# Fitting a nanobody to a strand and its flanking loops on an N-acetyltransferase

The site on this N-acetyltransferase from Alphaproteobacteria posed a mixed chemical problem: a tryptophan lay among acidic side chains, an arginine and exposed backbone. A binder had to cover nonpolar surface while compensating polar groups for the water it displaced. All structures and outcomes were computed rather than measured, with each change judged from a prediction of the complex.

Target: MSDLTLHDDGRQLTTDVEGHELVIRYDWQSDDVMRVDFVGVPSALGGRGLGTKLVGKLVEKARAENFKLVPICGFARTQIDRHPDWKDVLA

Starting nanobody: QVQLVESGGGVVQPGRSLRLSCAASGFTFPIAPMGWYRQAPGKQRELVARIGSSGGSTNYADSVKGRFTISRDNSKNTMYLQMNSLKPEDTAVYYCAAYPSEGDRIIDIYWGQGTQVTVSS

The predicted pose of the binder on its target:
């Protein structure tokens, strides 16, 4: 499993894989609710499960920092719906 | 217009302390989550600390835990960052940020202009 370290610049959580940037665009909806607007994996890295891994890292972050997610992004919503053990992070 | 104005930066020796302030204006209410971010030369901007709207909820980057304390005084519309045991790697421009919302409408993040902190050995 790749070690995806998320860098938080205030608008996006990003990580680099093989020179390509993976991104989660977010906003703080409230003190403990993060709205997830976009999950991006460049097409050059497609088909490798990196989008799911990226959402999984966001779930880990939410648990560690005690916040909940509102996945406006359809991809993020689908991934959480398909992983029953991730549903604890839904707001 | 929302304005966030940082102050309190300066040049200090390692091991010393600084207190940053972020004065907010143009908000109707100080109900926004807020945070401190920093950007060192040649690096991406990174989270330092985040604080909830009431001041009860805080999160810190691992690199500053135990040394920095975020706080806010909503009666003064001011957020603070107490920086103790400063190290050369803390050298950066420090920015305050606010995540306001208005009802169910999300408003984009607001940034201050930044204040320079330099820790020289």

Each variant was built on the template, the best design up to that point, and compared with it. Numbering is sequential along each chain, following no antibody scheme, and residues belong to the binder unless marked as the target's.

## CDR1 and CDR2 near target W28 and D31

The replacement P33M removed a CDR1 proline that rested against target S30 and D31. Predicted affinity rose, and the variant became the template. The methionine reached target W28, while I106 in CDR3 gained contact with that ring and a backbone hydrogen bond to target Q29. Better coverage of the tryptophan probably helped.

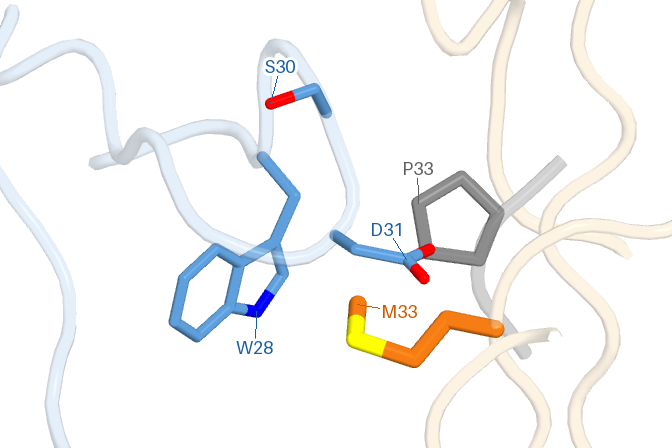
P33M beside target W28, S30 and D31, with the old side chain gray, the new one orange and target residues blue. These views use one predicted model apiece and draw its polar contacts as dashes; a bond that most other predictions lack is treated as absent in the text.

G52H and D108Y replaced a CDR2 glycine that grazed target D31 and a CDR3 aspartate salt-bridged to target R11. Predicted affinity fell. H52 hydrogen-bonded to the backbone of target D31, but Y108 found no stable partner. The lost charge pair may have outweighed the new bond.

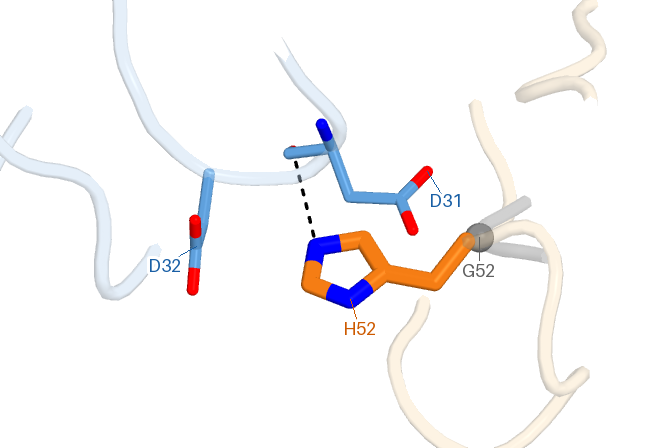
G52H beside target D31 and D32.

## CDR3 along the target strand and R11 loop

Y99K, D104S and I109N altered three CDR3 residues: Y99 lay against target W28, D104 brushed target Q29 and S30, and I109 brushed target G10 and R11. Together they lowered predicted affinity sharply. K99 formed a salt bridge with target D27, but S104 made no lasting contact, N109 only grazed target G10, and I106 lost its ring contact and backbone bond. Uncovering target W28 was a likely cost.

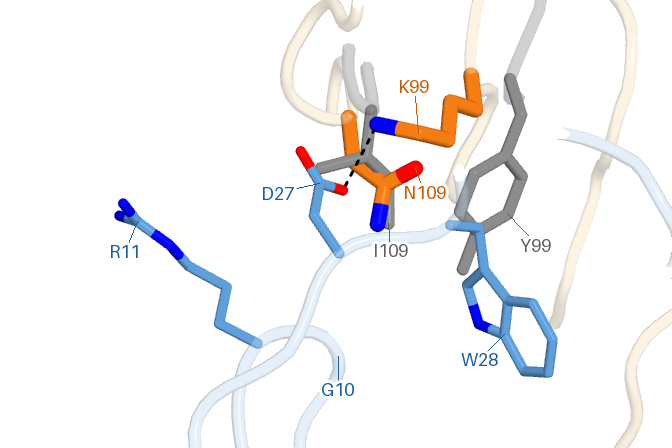
Y99K and I109N with target G10, R11, D27 and W28.

R50N and I106V changed two residues touching target W28. R50 in CDR2 also paired with target E65, and I106 ran along target Q29 and S30. A steep fall in predicted affinity followed. The binder could not be placed reliably, so no new contacts were available to explain it.

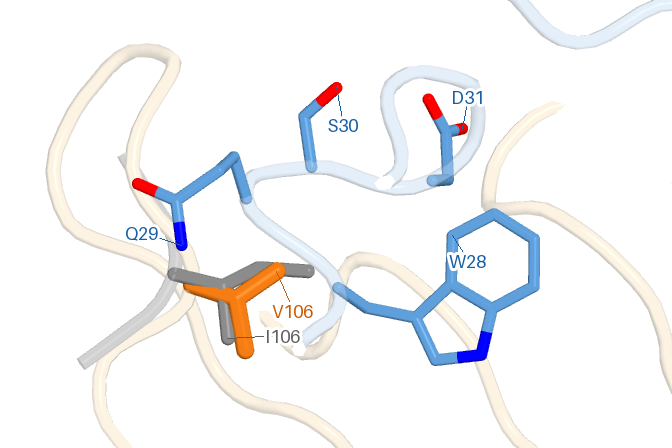
I106V with target W28, Q29, S30 and D31.

D104G and I109L replaced residues in marginal contact, the first with target Q29 and S30, the second with target G10 and R11. Predicted affinity rose, and both were carried forward. G104 remained peripheral, whereas L109 settled against target R11. Closer packing, a more flexible loop or less negative charge near an acidic surface could each have contributed.

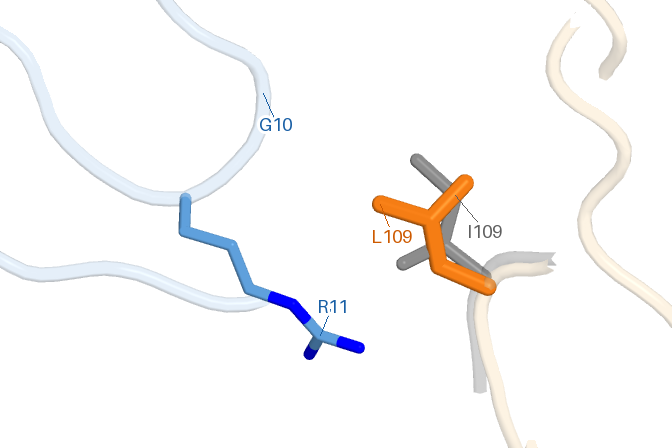
I109L beside target G10 and R11.

A32R, M33V and L109D affected a CDR1 alanine skimming target D31, the methionine on target W28 and the leucine on target R11. Predicted affinity dropped far below the template's. R32 met target S30, V33 still touched the tryptophan, and D109 formed a salt bridge with target R11. However, D109 also approached target D27, and I106 lost its ring contact and backbone bond. Charge repulsion and a loosened CDR3 were plausible causes.

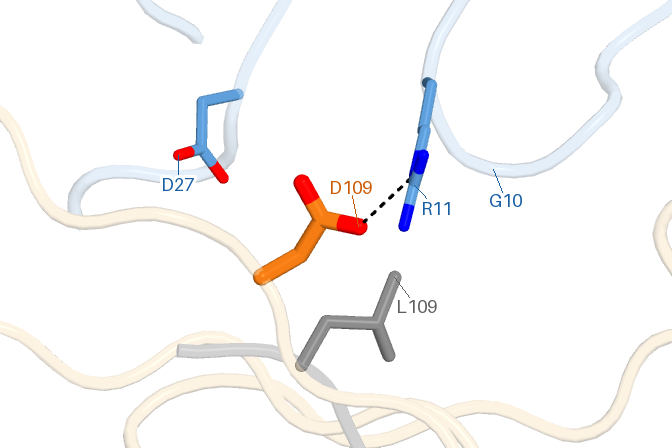
L109D among target G10, R11 and D27.

## CDR2 between target D31 and E65

In the variant with P30S, G52N and S57N, only the glycine had touched the target, lightly, at D31. Predicted affinity increased, making this the new template. N52 lay against target D31, N57 hydrogen-bonded to the backbone of target E65, and L109 gained contact with target G10, although Q44 lost a hydrogen bond to target E21. The asparagines may have suited this polar edge, but an indirect effect of binder S30, which stayed clear of the target, remained possible.

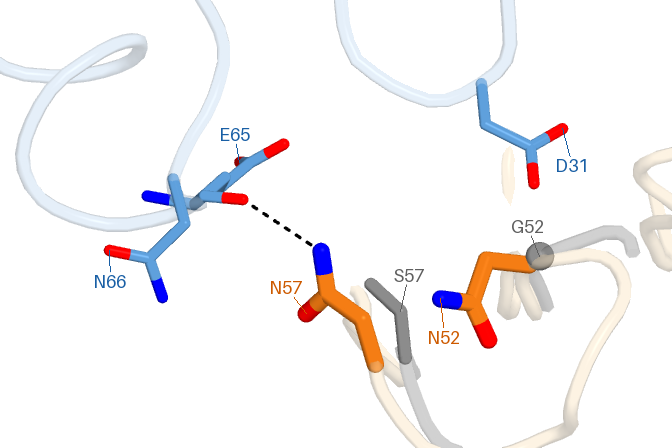
S57N and G52N with target D31, E65 and N66.

M33I, N52R and S53M changed three neighbors of target D31. M33 also covered target W28, and S53 hydrogen-bonded to the aspartate through both backbone and side chain. Predicted affinity fell heavily. I33 kept both partners, and R52 bonded to the backbones of target D31, E65 and N66, but M53 lacked the side-chain bond. Losing the serine hydroxyl, or crowding the loop, may have outweighed the added bonds.

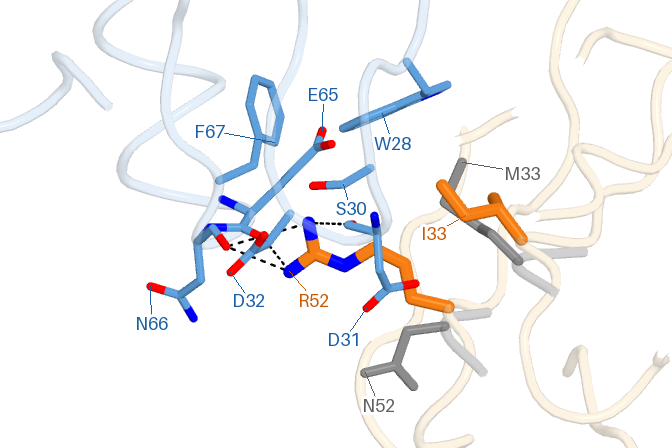
N52R and M33I with target residues including W28, D31, E65 and N66.

## The CDR2 and CDR3 flanks

N57S, I106M and L109I replaced the asparagine bonded to target E65, the isoleucine along target W28 to S30, and the leucine against target G10 and R11. The result was a large fall in predicted affinity. S57 and I109 made only faint contact, while M106 kept the backbone bond and extended to target D31. These modest changes did not clearly explain so large a loss.

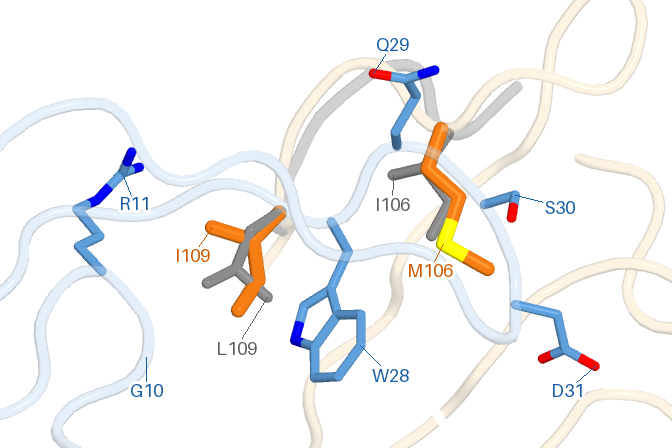
I106M and L109I with target G10, R11 and W28 through D31.

N57G and L109Y again changed the residues meeting the target at E65 and at G10 and R11. Predicted affinity declined steeply. G57 had no stable contact, and Y109 merely skimmed target G10 and D27. The ring may have fitted poorly, and glycine may have loosened CDR2.

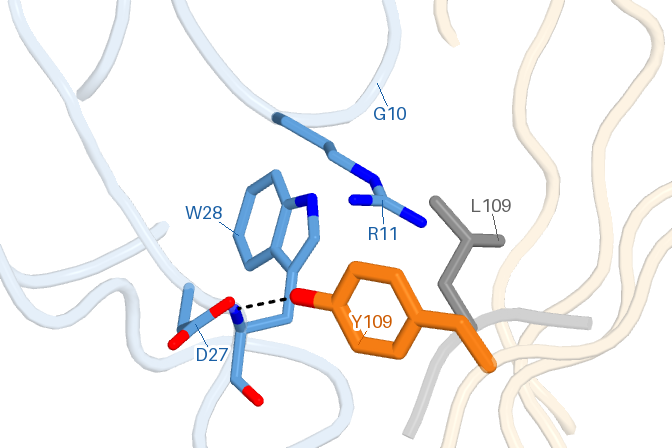
L109Y with target G10, R11, D27 and W28.

Y99F, I106T and L109T altered the CDR3 residues covering target W28, the adjoining strand, and target G10 and R11. Predicted affinity held about level, and the template was retained. The binder shifted: F99 stayed on the tryptophan, T106 disengaged, T109 grazed target D27, and D108 lost its salt bridge. New contacts from M33 and N52 to target D32 possibly compensated.

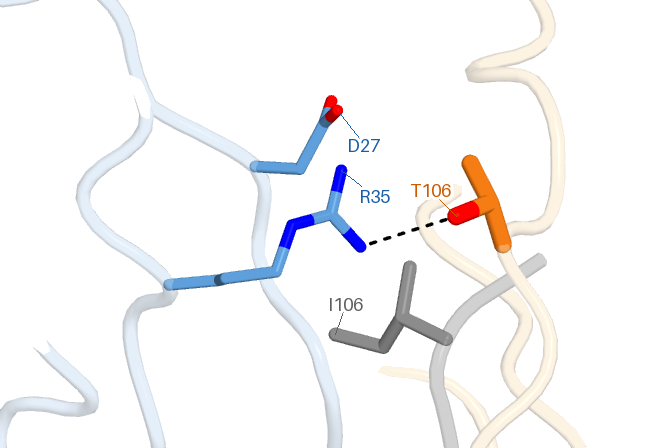
I106T near target D27 and R35, with the old binder laid onto the new pose.

N59F alone replaced a CDR2 asparagine lying against target E65. It lowered predicted affinity. The phenylalanine touched the same glutamate, suggesting that a small polar amide suited this charged neighbor better than a bulky nonpolar ring.

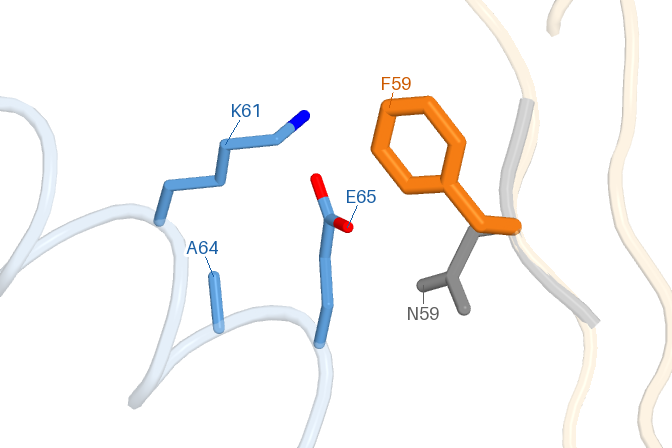
N59F beside target K61, A64 and E65.

R50H and I106Q replaced the arginine that now bridged target D8 and E65 while touching target W28, and the isoleucine along the strand. Predicted affinity went down. Both new residues still met the tryptophan, Q106 kept the backbone bond, and N52 and N57 gained hydrogen bonds to target D32. The loss of both salt bridges with the shorter, mostly neutral histidine was a likely cause.

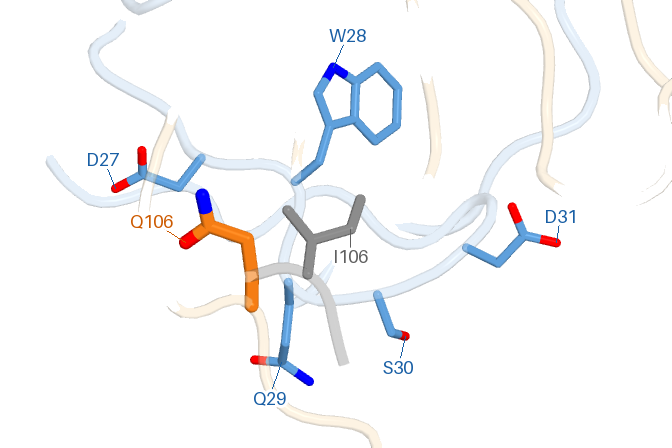
I106Q alongside target D27 through D31.

N52G and L109I restored the starting residues where asparagine had met target D31 and leucine had met target G10 and R11. Predicted affinity was essentially unchanged, so the template stayed. Both contacts became faint, and N57 lost its bond to target E65, suggesting that none of these interactions was indispensable.

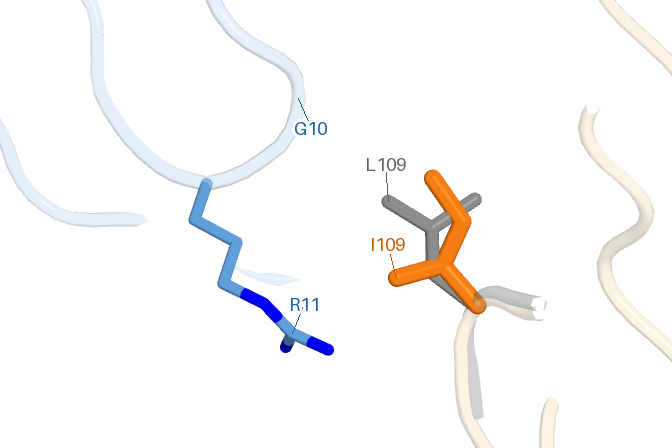
L109I beside target G10 and R11.

A32K, N57L and I106L changed an alanine now without a stable partner, the asparagine bonded to target E65 and the isoleucine backbone-paired with target Q29. Predicted affinity fell sharply. K32 only brushed target D31, and L57 brushed target E65 and N66. L106 stayed against the strand without the backbone bond, and L109 left target R11, although Y99 gained a bond to target D27. A less well seated CDR3 may have contributed.

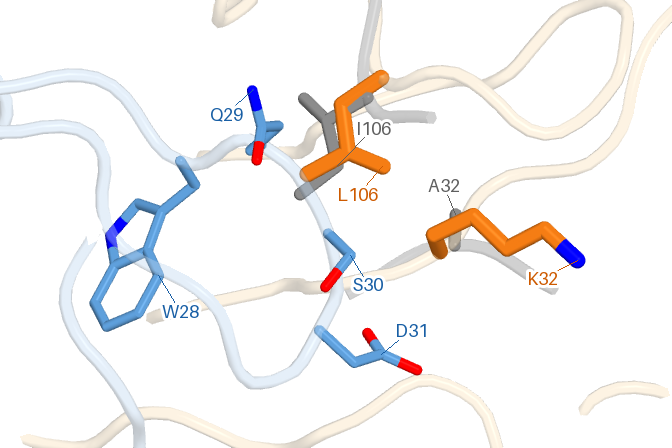
I106L and A32K with target W28, Q29, S30 and D31.

N57H and I106Q replaced the same partners of target E65 and Q29. Here predicted affinity fell. H57 preserved the bond to target E65 and added contacts with target D32 and N66, but Q106 gave up its strand contacts and only grazed target D27. The gains in CDR2 apparently did not cover that loss.

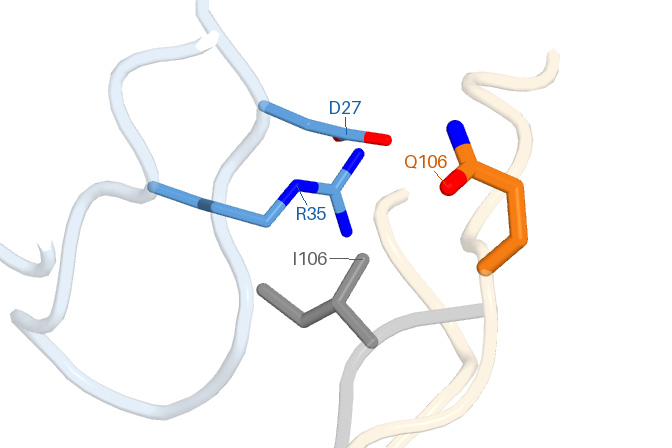
I106Q near target D27 and R35, with the old binder superimposed on the new pose.

## The assembled interface

The best design carried P30S, P33M, G52N, S57N, D104G and I109L. Its predicted affinity was far above the starting nanobody's, and its interface was modelled with confidence.

Final nanobody: QVQLVESGGGVVQPGRSLRLSCAASGFTFSIAMMGWYRQAPGKQRELVARINSSGGNTNYADSVKGRFTISRDNSKNTMYLQMNSLKPEDTAVYYCAAYPSEGGRIIDLYWGQGTQVTVSS

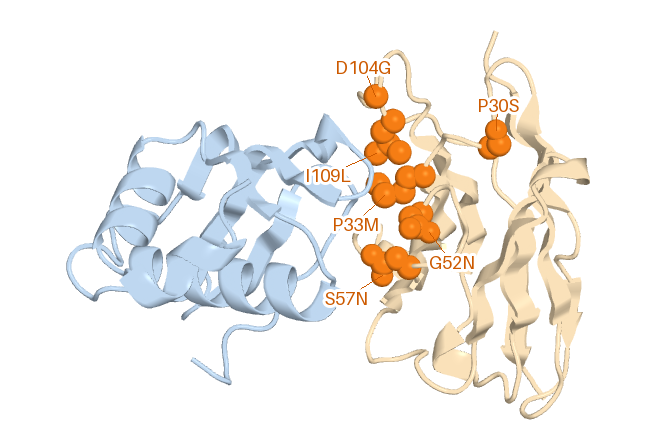
The final complex, with the target pale blue, the binder pale orange and side chains that differ from the start as orange spheres.

The predictions favored surrounding target W28 with methionine at 33, arginine at 50, an aromatic ring at 99 and isoleucine at 106. Of the retained replacements, only P33M was shown to raise predicted affinity alone. R50 also paired with target D8 and E65, and I106 joined the backbone of target Q29. Framework residues Y37, R45, E46 and L47 held the target loop from H7 to G10 but were never varied.

Around that center, the predictions favored serine at 53 for target D31, asparagines at 57 and 59 near target E65, and aspartate at 108 with leucine or isoleucine at 109 beside target R11. Position 52 accepted asparagine or glycine. They disfavored phenylalanine at 59 and combinations that removed R50, put bulky residues at 52 and 53, or placed aspartate, asparagine or tyrosine at 109. New hydrogen bonds and salt bridges often failed to raise predicted affinity when established contacts were lost in exchange.